Redesigning a nanobody against a BTB domain-containing protein from Deefgea

The target is a BTB domain-containing protein from Deefgea, or possibly one domain of it: MAEIKLKRTTWRGAILLEGTEPLMVKVSQASENQLELTSPNALPLDVVMRFYLDVLDASRKNHEYIPMKVKVAESVLVASAHVFRSKLKITQIDEKPLAMLKTALDALN

The starting binder was a nanobody of 113 residues: DVQLVESGGGLVQPGGSLRLSCAASESISSAKLLAWYRQGPGEQRELVAVITRDGDTDYADSVKGRFTISRDNAKNMVYLLMSNLRPEDTAVYYCNRDFRGPWGQGTQVTVSS

Modelled complex:
């Protein structure tokens, strides 16, 4: 596979957790198979979670949510900013959502 | 400032069904995502079901296969069809958009024999 490079974003998203409200996060970087995000709370490691990425649609006027499954590969507390920075791997994404993600990535820059 | 008003709750026996409704004060056709939440006694509010603008749905594991979320953009309504209800489904149910407040009054669902 060709090397996939992370792009900087200002996207937001929601991590779905069982038994609670979704955790709202800021996505700082993204690619077709990885996300880097910050969150106010620690994320569980090595747990597959559902995630909705909030991006602009093809018209660039409306936000769309892209559903996927993700897993935290690493997470660190950024004490000076009081947020957690986490690298997530996209473990499952269906064909239509993936096409939406690719389109949104291509619109960056 | 979209207001969402929940209704359709009530007392039902285990194994029963209810359909919850959520009436929106403004058009929901542009809403990115609509969702149902619930809060049981002494518990945190939890996400139950979501539906995207394109009609994709997702559910909490505890309700998957028993609950169905739907939206009717022409009527500005969101629905939650609940079947095979269990005592642990007892909660105040709320609808919301884009994973954000503010919260309405909710509608009480009580599952008890």
């Amino acid at each position: 596979m060709a090397e996939i490079k992370l792009k900087r974003t200002t996207w937001r998203g929601a991590i779905l957790l069982e038994g609670t409200e979704p955790l709202m996060v800021k996505v700082s970087q993204a690619s077709e198979n990885q996300l880097e995000l910050t969150s106010p709370n620690a994320l569980p490691l090595d747990v597959v979670m559902r995630f909705y990425l909030d991006v602009l649609d093809a018209s660039r006027k409306n936000h769309e949510y892209i559903p996927m499954k993700v897993k935290v590969a690493e997470s660190v507390l950024v004490a000076s900013a009081h947020v957690f920075r986490s690298k997530l791997k996209i473990t499952q994404i269906d064909e239509k959502p993936l096409a939406m993600l690719k389109t949104a990535l291509d619109a960056l820059n | 400032d979209v207001q969402l008003v929940e209704s359709g709750g009530g007392l039902v026996q285990p194994g029963g069904s209810l359909r919850l409704s959520c009436a929106a004060s403004e058009s929901i056709s542009s809403a990115k995502l609509l969702a149902w939440y619930r809060q049981g006694p002494g518990e945190q509010r939890e996400l139950v079901a979501v539906i995207t603008r394109d009609g994709d749905t997702d559910y909490a594991d505890s309700v998957k296969g028993r609950f169905t979320i739907s939206r009717d953009n022409a009527k500005n309504m969101v629905y939650l069809l609940m079947s095979n209800l269990r005592p642990e489904d007892t909660a105040v149910y709320y609808c919301n958009r884009d994973f954000r407040g503010p919260w309405g009054q909710g509608t009480q669902v009580t599952v008890s024999s």

The site was built largely from target strands carrying Ala14, Met24, Arg50, Tyr52, His63 to Tyr65 and Pro67. Loops supplied Leu16, Asn62 and the stretch from Glu18 to Pro22, and helices added Lys96 and Met100. The nanobody laid its framework along the Glu18 to Pro22 loop, with backbone hydrogen bonds, while its three binding loops, CDR1, CDR2 and CDR3, faced the strands.

Every structure and binding outcome here was computed, and none was measured. Residues are numbered sequentially along each chain, not by an antibody scheme. Each mutation was made in the nanobody and compared with the baseline, the best design up to that point.

The first design carried Thr57Ile in CDR2, and predicted binding improved. The threonine had only grazed target Tyr52, and the isoleucine made no consistent contact with the target. The gains were elsewhere: binder Asp56 now hydrogen-bonded to target Tyr52 and rested against Pro67, and binder Lys32 reached target Glu64. The effect may have been indirect, through the way CDR2 sat. This design became the baseline.

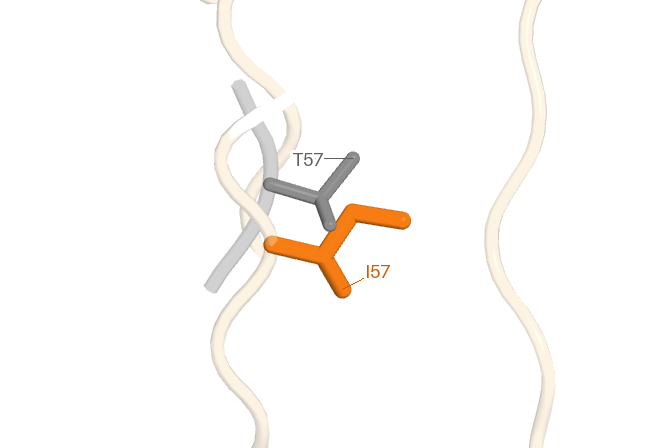
Thr57Ile, with no target residue near enough to draw; in the close-ups the old side chain is gray, the new one orange and target residues blue. Here and below, any dashes link polar atoms that lie close in one sampled model; the discussion ignores those that don't recur across predictions.

Next door, Asp56Glu sent computed binding sharply down. The aspartate had held the hydrogen bond to target Tyr52 and the contact with Pro67, whereas with glutamate the complex could not be modelled reliably. Glutamate keeps the charge but adds a methylene group, which suggests that the reach of the side chain mattered. The baseline stayed as it was.

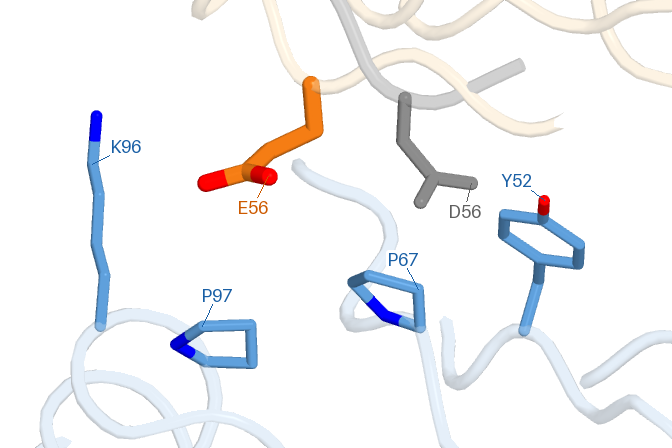
Asp56Glu with target Tyr52, Pro67, Lys96 and Pro97.

With Asp56Val, the modelled interface deteriorated badly. Valine touched target Pro67, Lys96 and Pro97, but its side chain cannot hydrogen-bond to Tyr52. The nanobody shifted, picking up contacts with target Tyr52 and Arg50 through other residues while losing the backbone hydrogen bond between binder Arg45 and target Glu21, among other contacts. Extra nonpolar packing apparently could not replace the aspartate, and the mutation was dropped.

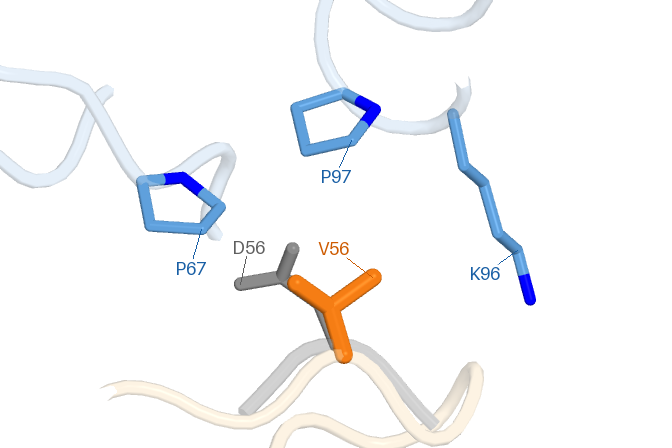
Asp56Val, with the old binder overlaid on the new pose, beside target Pro67, Lys96 and Pro97.

Asp58Ser, also in CDR2, was predicted to be beneficial. In the baseline, the aspartate lay against target Leu16 and Arg50 and formed a salt bridge with the arginine. Serine gave up that bridge and hydrogen-bonded to both Arg50 and Tyr52. A small hydroxyl can donate and accept hydrogen bonds and costs less to bury than a carboxylate, which may explain the gain. It came even though binder Glu46 now sat near the like-charged target Glu18. Ser58 joined Ile57 in the baseline.

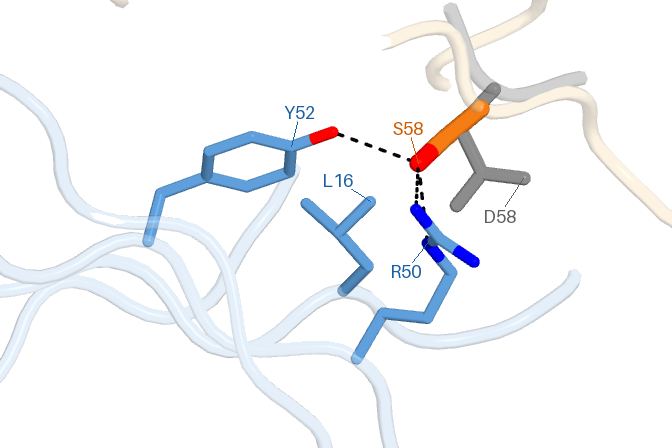
Asp58Ser with target Leu16, Arg50 and Tyr52.

In CDR3, Asp98Tyr greatly reduced predicted binding. The aspartate had leaned on target Tyr65, with a hydrogen bond involving the backbone, and the variant found no convincing placement on the target. A bulky ring might have crowded the interface or reshaped this short loop, though there were no new contacts to show which. Asp98 was retained.

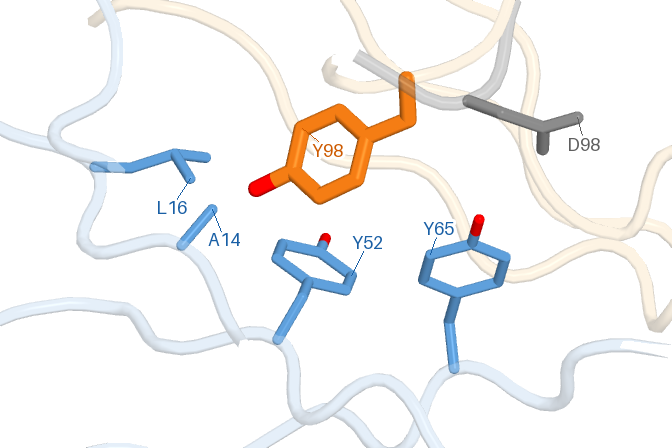
Asp98Tyr with target Ala14, Leu16, Tyr52 and Tyr65.

Thr52Val in CDR2 left predicted binding essentially unchanged. Both the binder's threonine and its replacement sat against the target's Tyr52. The two side chains have nearly the same shape, with a methyl in place of a hydroxyl, so this contact probably relied on shape more than polarity. The baseline kept its threonine.

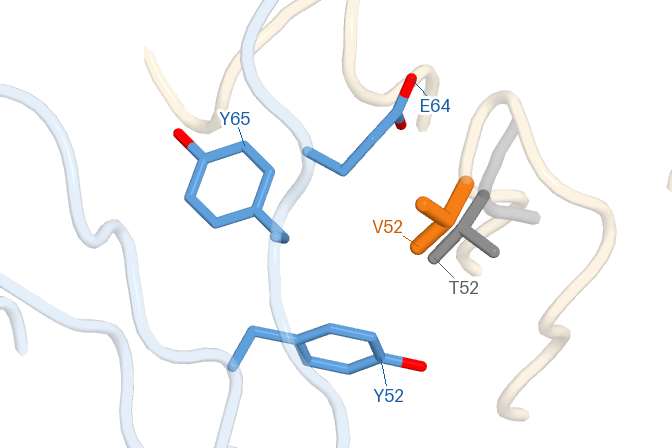
Thr52Val with target Tyr52, Glu64 and Tyr65.

Back in CDR2, Asp56Thr was predicted to be strongly deleterious. In this baseline the aspartate also formed a salt bridge with target Arg50, alongside its contacts with Tyr52 and Pro67. Threonine kept only the Pro67 contact. Binder Arg53 and Asp54 found new partners, but the framework loosened its hold on target Thr20 and Glu21, again losing the backbone hydrogen bond from Arg45. Together with the glutamate and valine results, this suggested a need for both negative charge and short reach. Asp56 stayed.

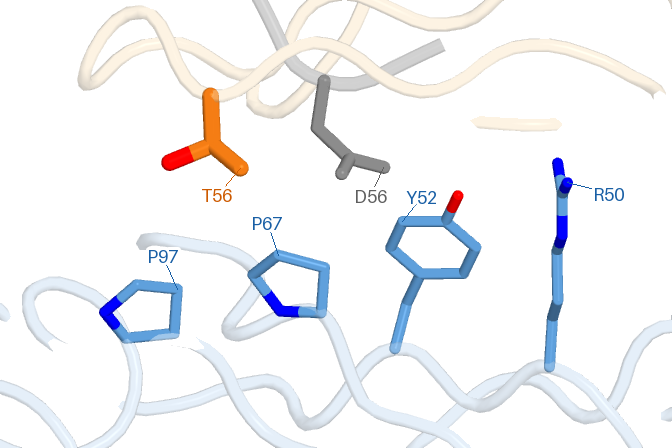
Asp56Thr with target Arg50, Tyr52, Pro67 and Pro97.

Computed binding fell steeply with Leu33Tyr in CDR1. The leucine had nestled against target Tyr52 and Tyr65, and the tyrosine variant gave no trustworthy model of the complex. There was probably too little room beside those rings for a larger, more rigid side chain. The mutation was discarded.

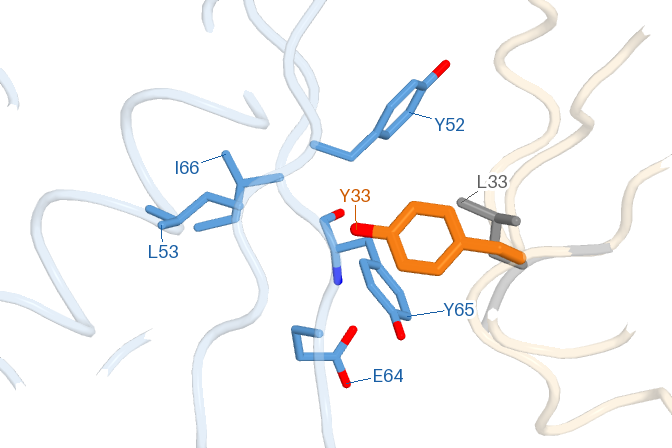
Leu33Tyr, with the variant overlaid on the earlier pose, beside target Tyr52, Leu53, Glu64, Tyr65 and Ile66.

Ile57Pro in CDR2 made the modelled interface much worse. The isoleucine only brushed target Arg50 and Tyr52, yet with proline no reliable pose emerged. Losing such light contacts hardly explains that. Proline restricts the backbone and removes its amide hydrogen, so it may have distorted the segment carrying binder Asp56 and Ser58. Ile57 remained in the baseline.

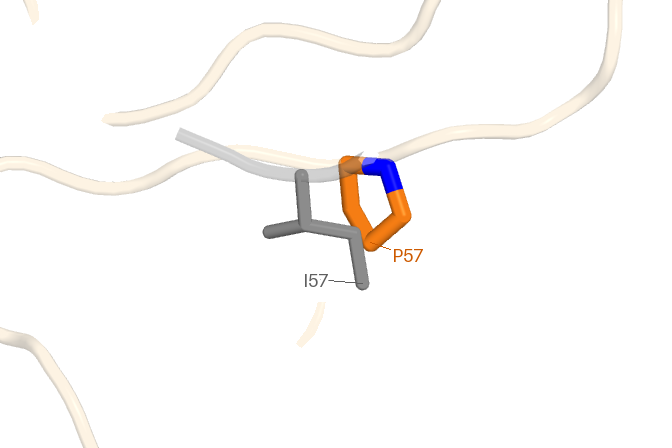
Ile57Pro, with no target residue near enough to draw.

The next design had Lys32Gly in CDR1, and computed binding went up. The lysine had lain against target His63 and Tyr65, which glycine hardly reached. Meanwhile, binder Arg53 gained a hydrogen bond to the backbone of target His63, and binder Ser58 settled against target Tyr52. Removing a long side chain, or freeing the backbone, may have let neighbouring residues fit more closely. Gly32 was carried forward with Ile57 and Ser58.

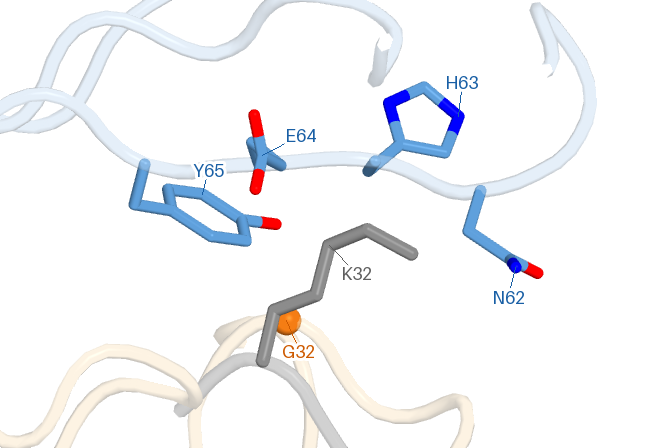
Lys32Gly with target Asn62, His63, Glu64 and Tyr65.

With Phe99Glu in CDR3, predicted binding was severely reduced. The phenylalanine had covered a largely nonpolar patch formed by target Ala14, Pro22, Met24, Tyr52 and Tyr65. The glutamate variant could not be placed with confidence. It removed the ring and offered that patch a charge that is costly to take out of water, a likely cause of the loss. Phe99 was kept.

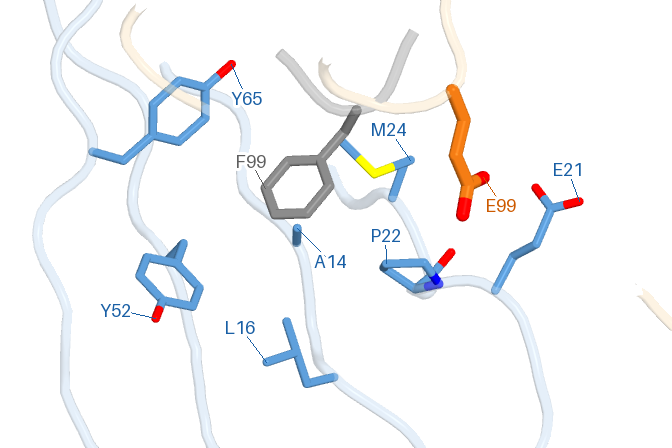
Phe99Glu, with the variant overlaid on the earlier pose, beside target Ala14, Leu16, Glu21, Pro22, Met24, Tyr52 and Tyr65.

Ser30Leu in CDR1 was predicted to be neutral. Leucine made fuller contact with target Asn62, which the serine had only skimmed. However, the hydrogen bond from binder Arg53 to target His63 disappeared, as did the packing of binder Ser58 on target Tyr52. These changes may have cancelled out, and a polar asparagine offers leucine little in any case. The baseline did not change.

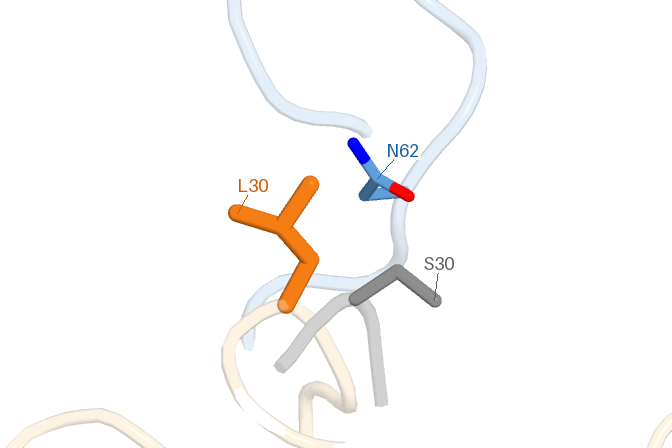
Ser30Leu with target Asn62.

Computed binding held about level with Ser58Thr in CDR2. Threonine preserved the hydrogen bonds to target Arg50 and Tyr52, while its packing moved from those residues to Leu16. This fitted the idea that a small hydroxyl-bearing side chain suits the position, with the extra methyl tolerated but unrewarded. Serine stayed in place.

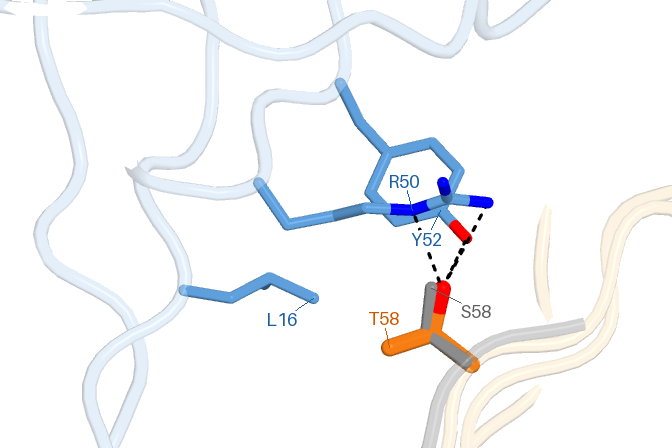
Ser58Thr with target Leu16, Arg50 and Tyr52.

Asp54Gly, in the same loop, made no real difference to predicted binding. The aspartate had sat near target Glu64, a pairing of like charges, and glycine had no lasting contact with the target. Any relief from repulsion may have been small, or offset by binder Ser58 losing its packing against target Tyr52. The mutation was not adopted.

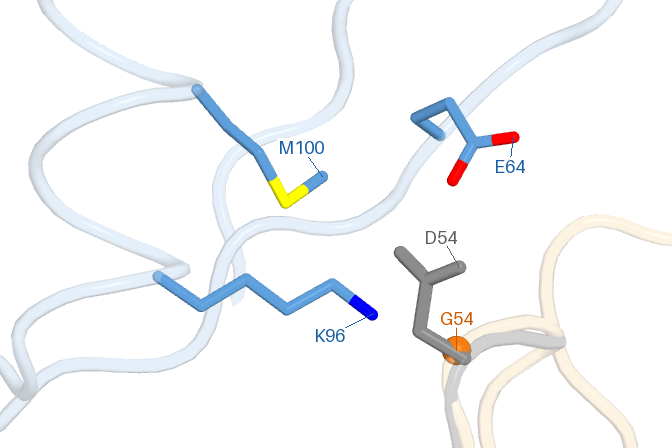
Asp54Gly with target Glu64, Lys96 and Met100.

After Leu33Ala in CDR1, the modelled interface neither improved nor deteriorated appreciably. Alanine still touched target Tyr65 but no longer reached Tyr52. Set beside the earlier tyrosine variant, this suggested that avoiding excess bulk here mattered more than filling the space. The baseline kept Leu33.

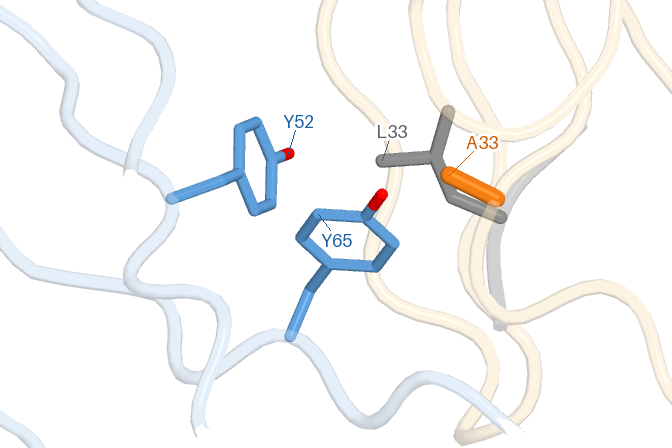
Leu33Ala with target Tyr52 and Tyr65.

Phe99Trp in CDR3 left computed binding about where it was. Tryptophan covered the same patch as phenylalanine and extended to target Leu16. Binder Leu33 and Val50 lost touch with target Tyr52, and binder Asp98 traded its backbone hydrogen bond to Tyr65 for another hydrogen bond to that residue. The larger ring seemed to gain contact at its neighbours' expense, and it was not carried forward.

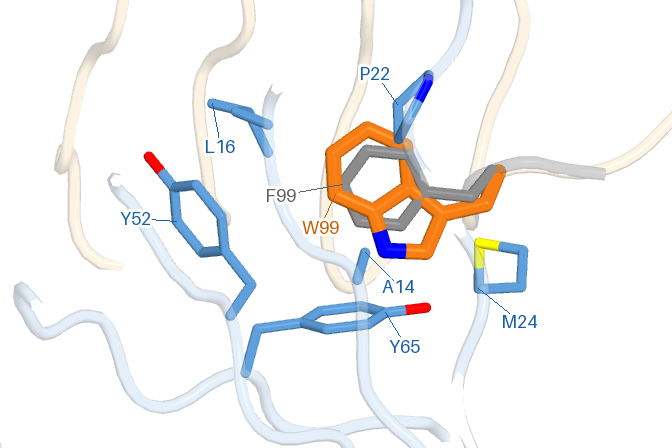
Phe99Trp with target Ala14, Leu16, Pro22, Met24, Tyr52 and Tyr65.

The best design overall was Lys32Gly + Thr57Ile + Asp58Ser, with a confidently modelled interface and predicted binding far better than at the start. Its sequence was: DVQLVESGGGLVQPGGSLRLSCAASESISSAGLLAWYRQGPGEQRELVAVITRDGDISYADSVKGRFTISRDNAKNMVYLLMSNLRPEDTAVYYCNRDFRGPWGQGTQVTVSS

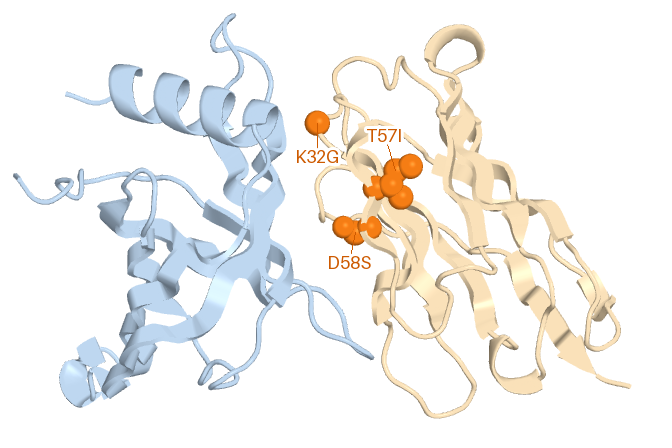
The final complex, with the target pale blue, the binder pale orange and the side chains that differ from the start as orange spheres.

For this target, the predictions favor a binder organized around target Tyr52, Tyr65 and Arg50. They favor an aromatic side chain at binder position 99, either phenylalanine or tryptophan, over the nonpolar patch beside the tyrosines. In CDR2 they favor aspartate at 56 and serine or threonine at 58, both making polar contacts with target Arg50 and Tyr52, with isoleucine between them. In CDR1, glycine was preferred to lysine at 32, and either leucine or alanine served at 33. The framework around binder Arg45 and Leu47 was never mutated, but its backbone pairing with target Glu21 and Thr20 looks worth preserving.

The models argue against glutamate, valine or threonine at binder position 56, proline at 57, tyrosine at 33 or 98, and glutamate at 99. Positions 30, 52 and 54 each tolerated the one substitution tried. Adding bulk or contacts was no sure route to better predicted binding, and the gains appeared to come from helping the residues around target Tyr52 settle into place.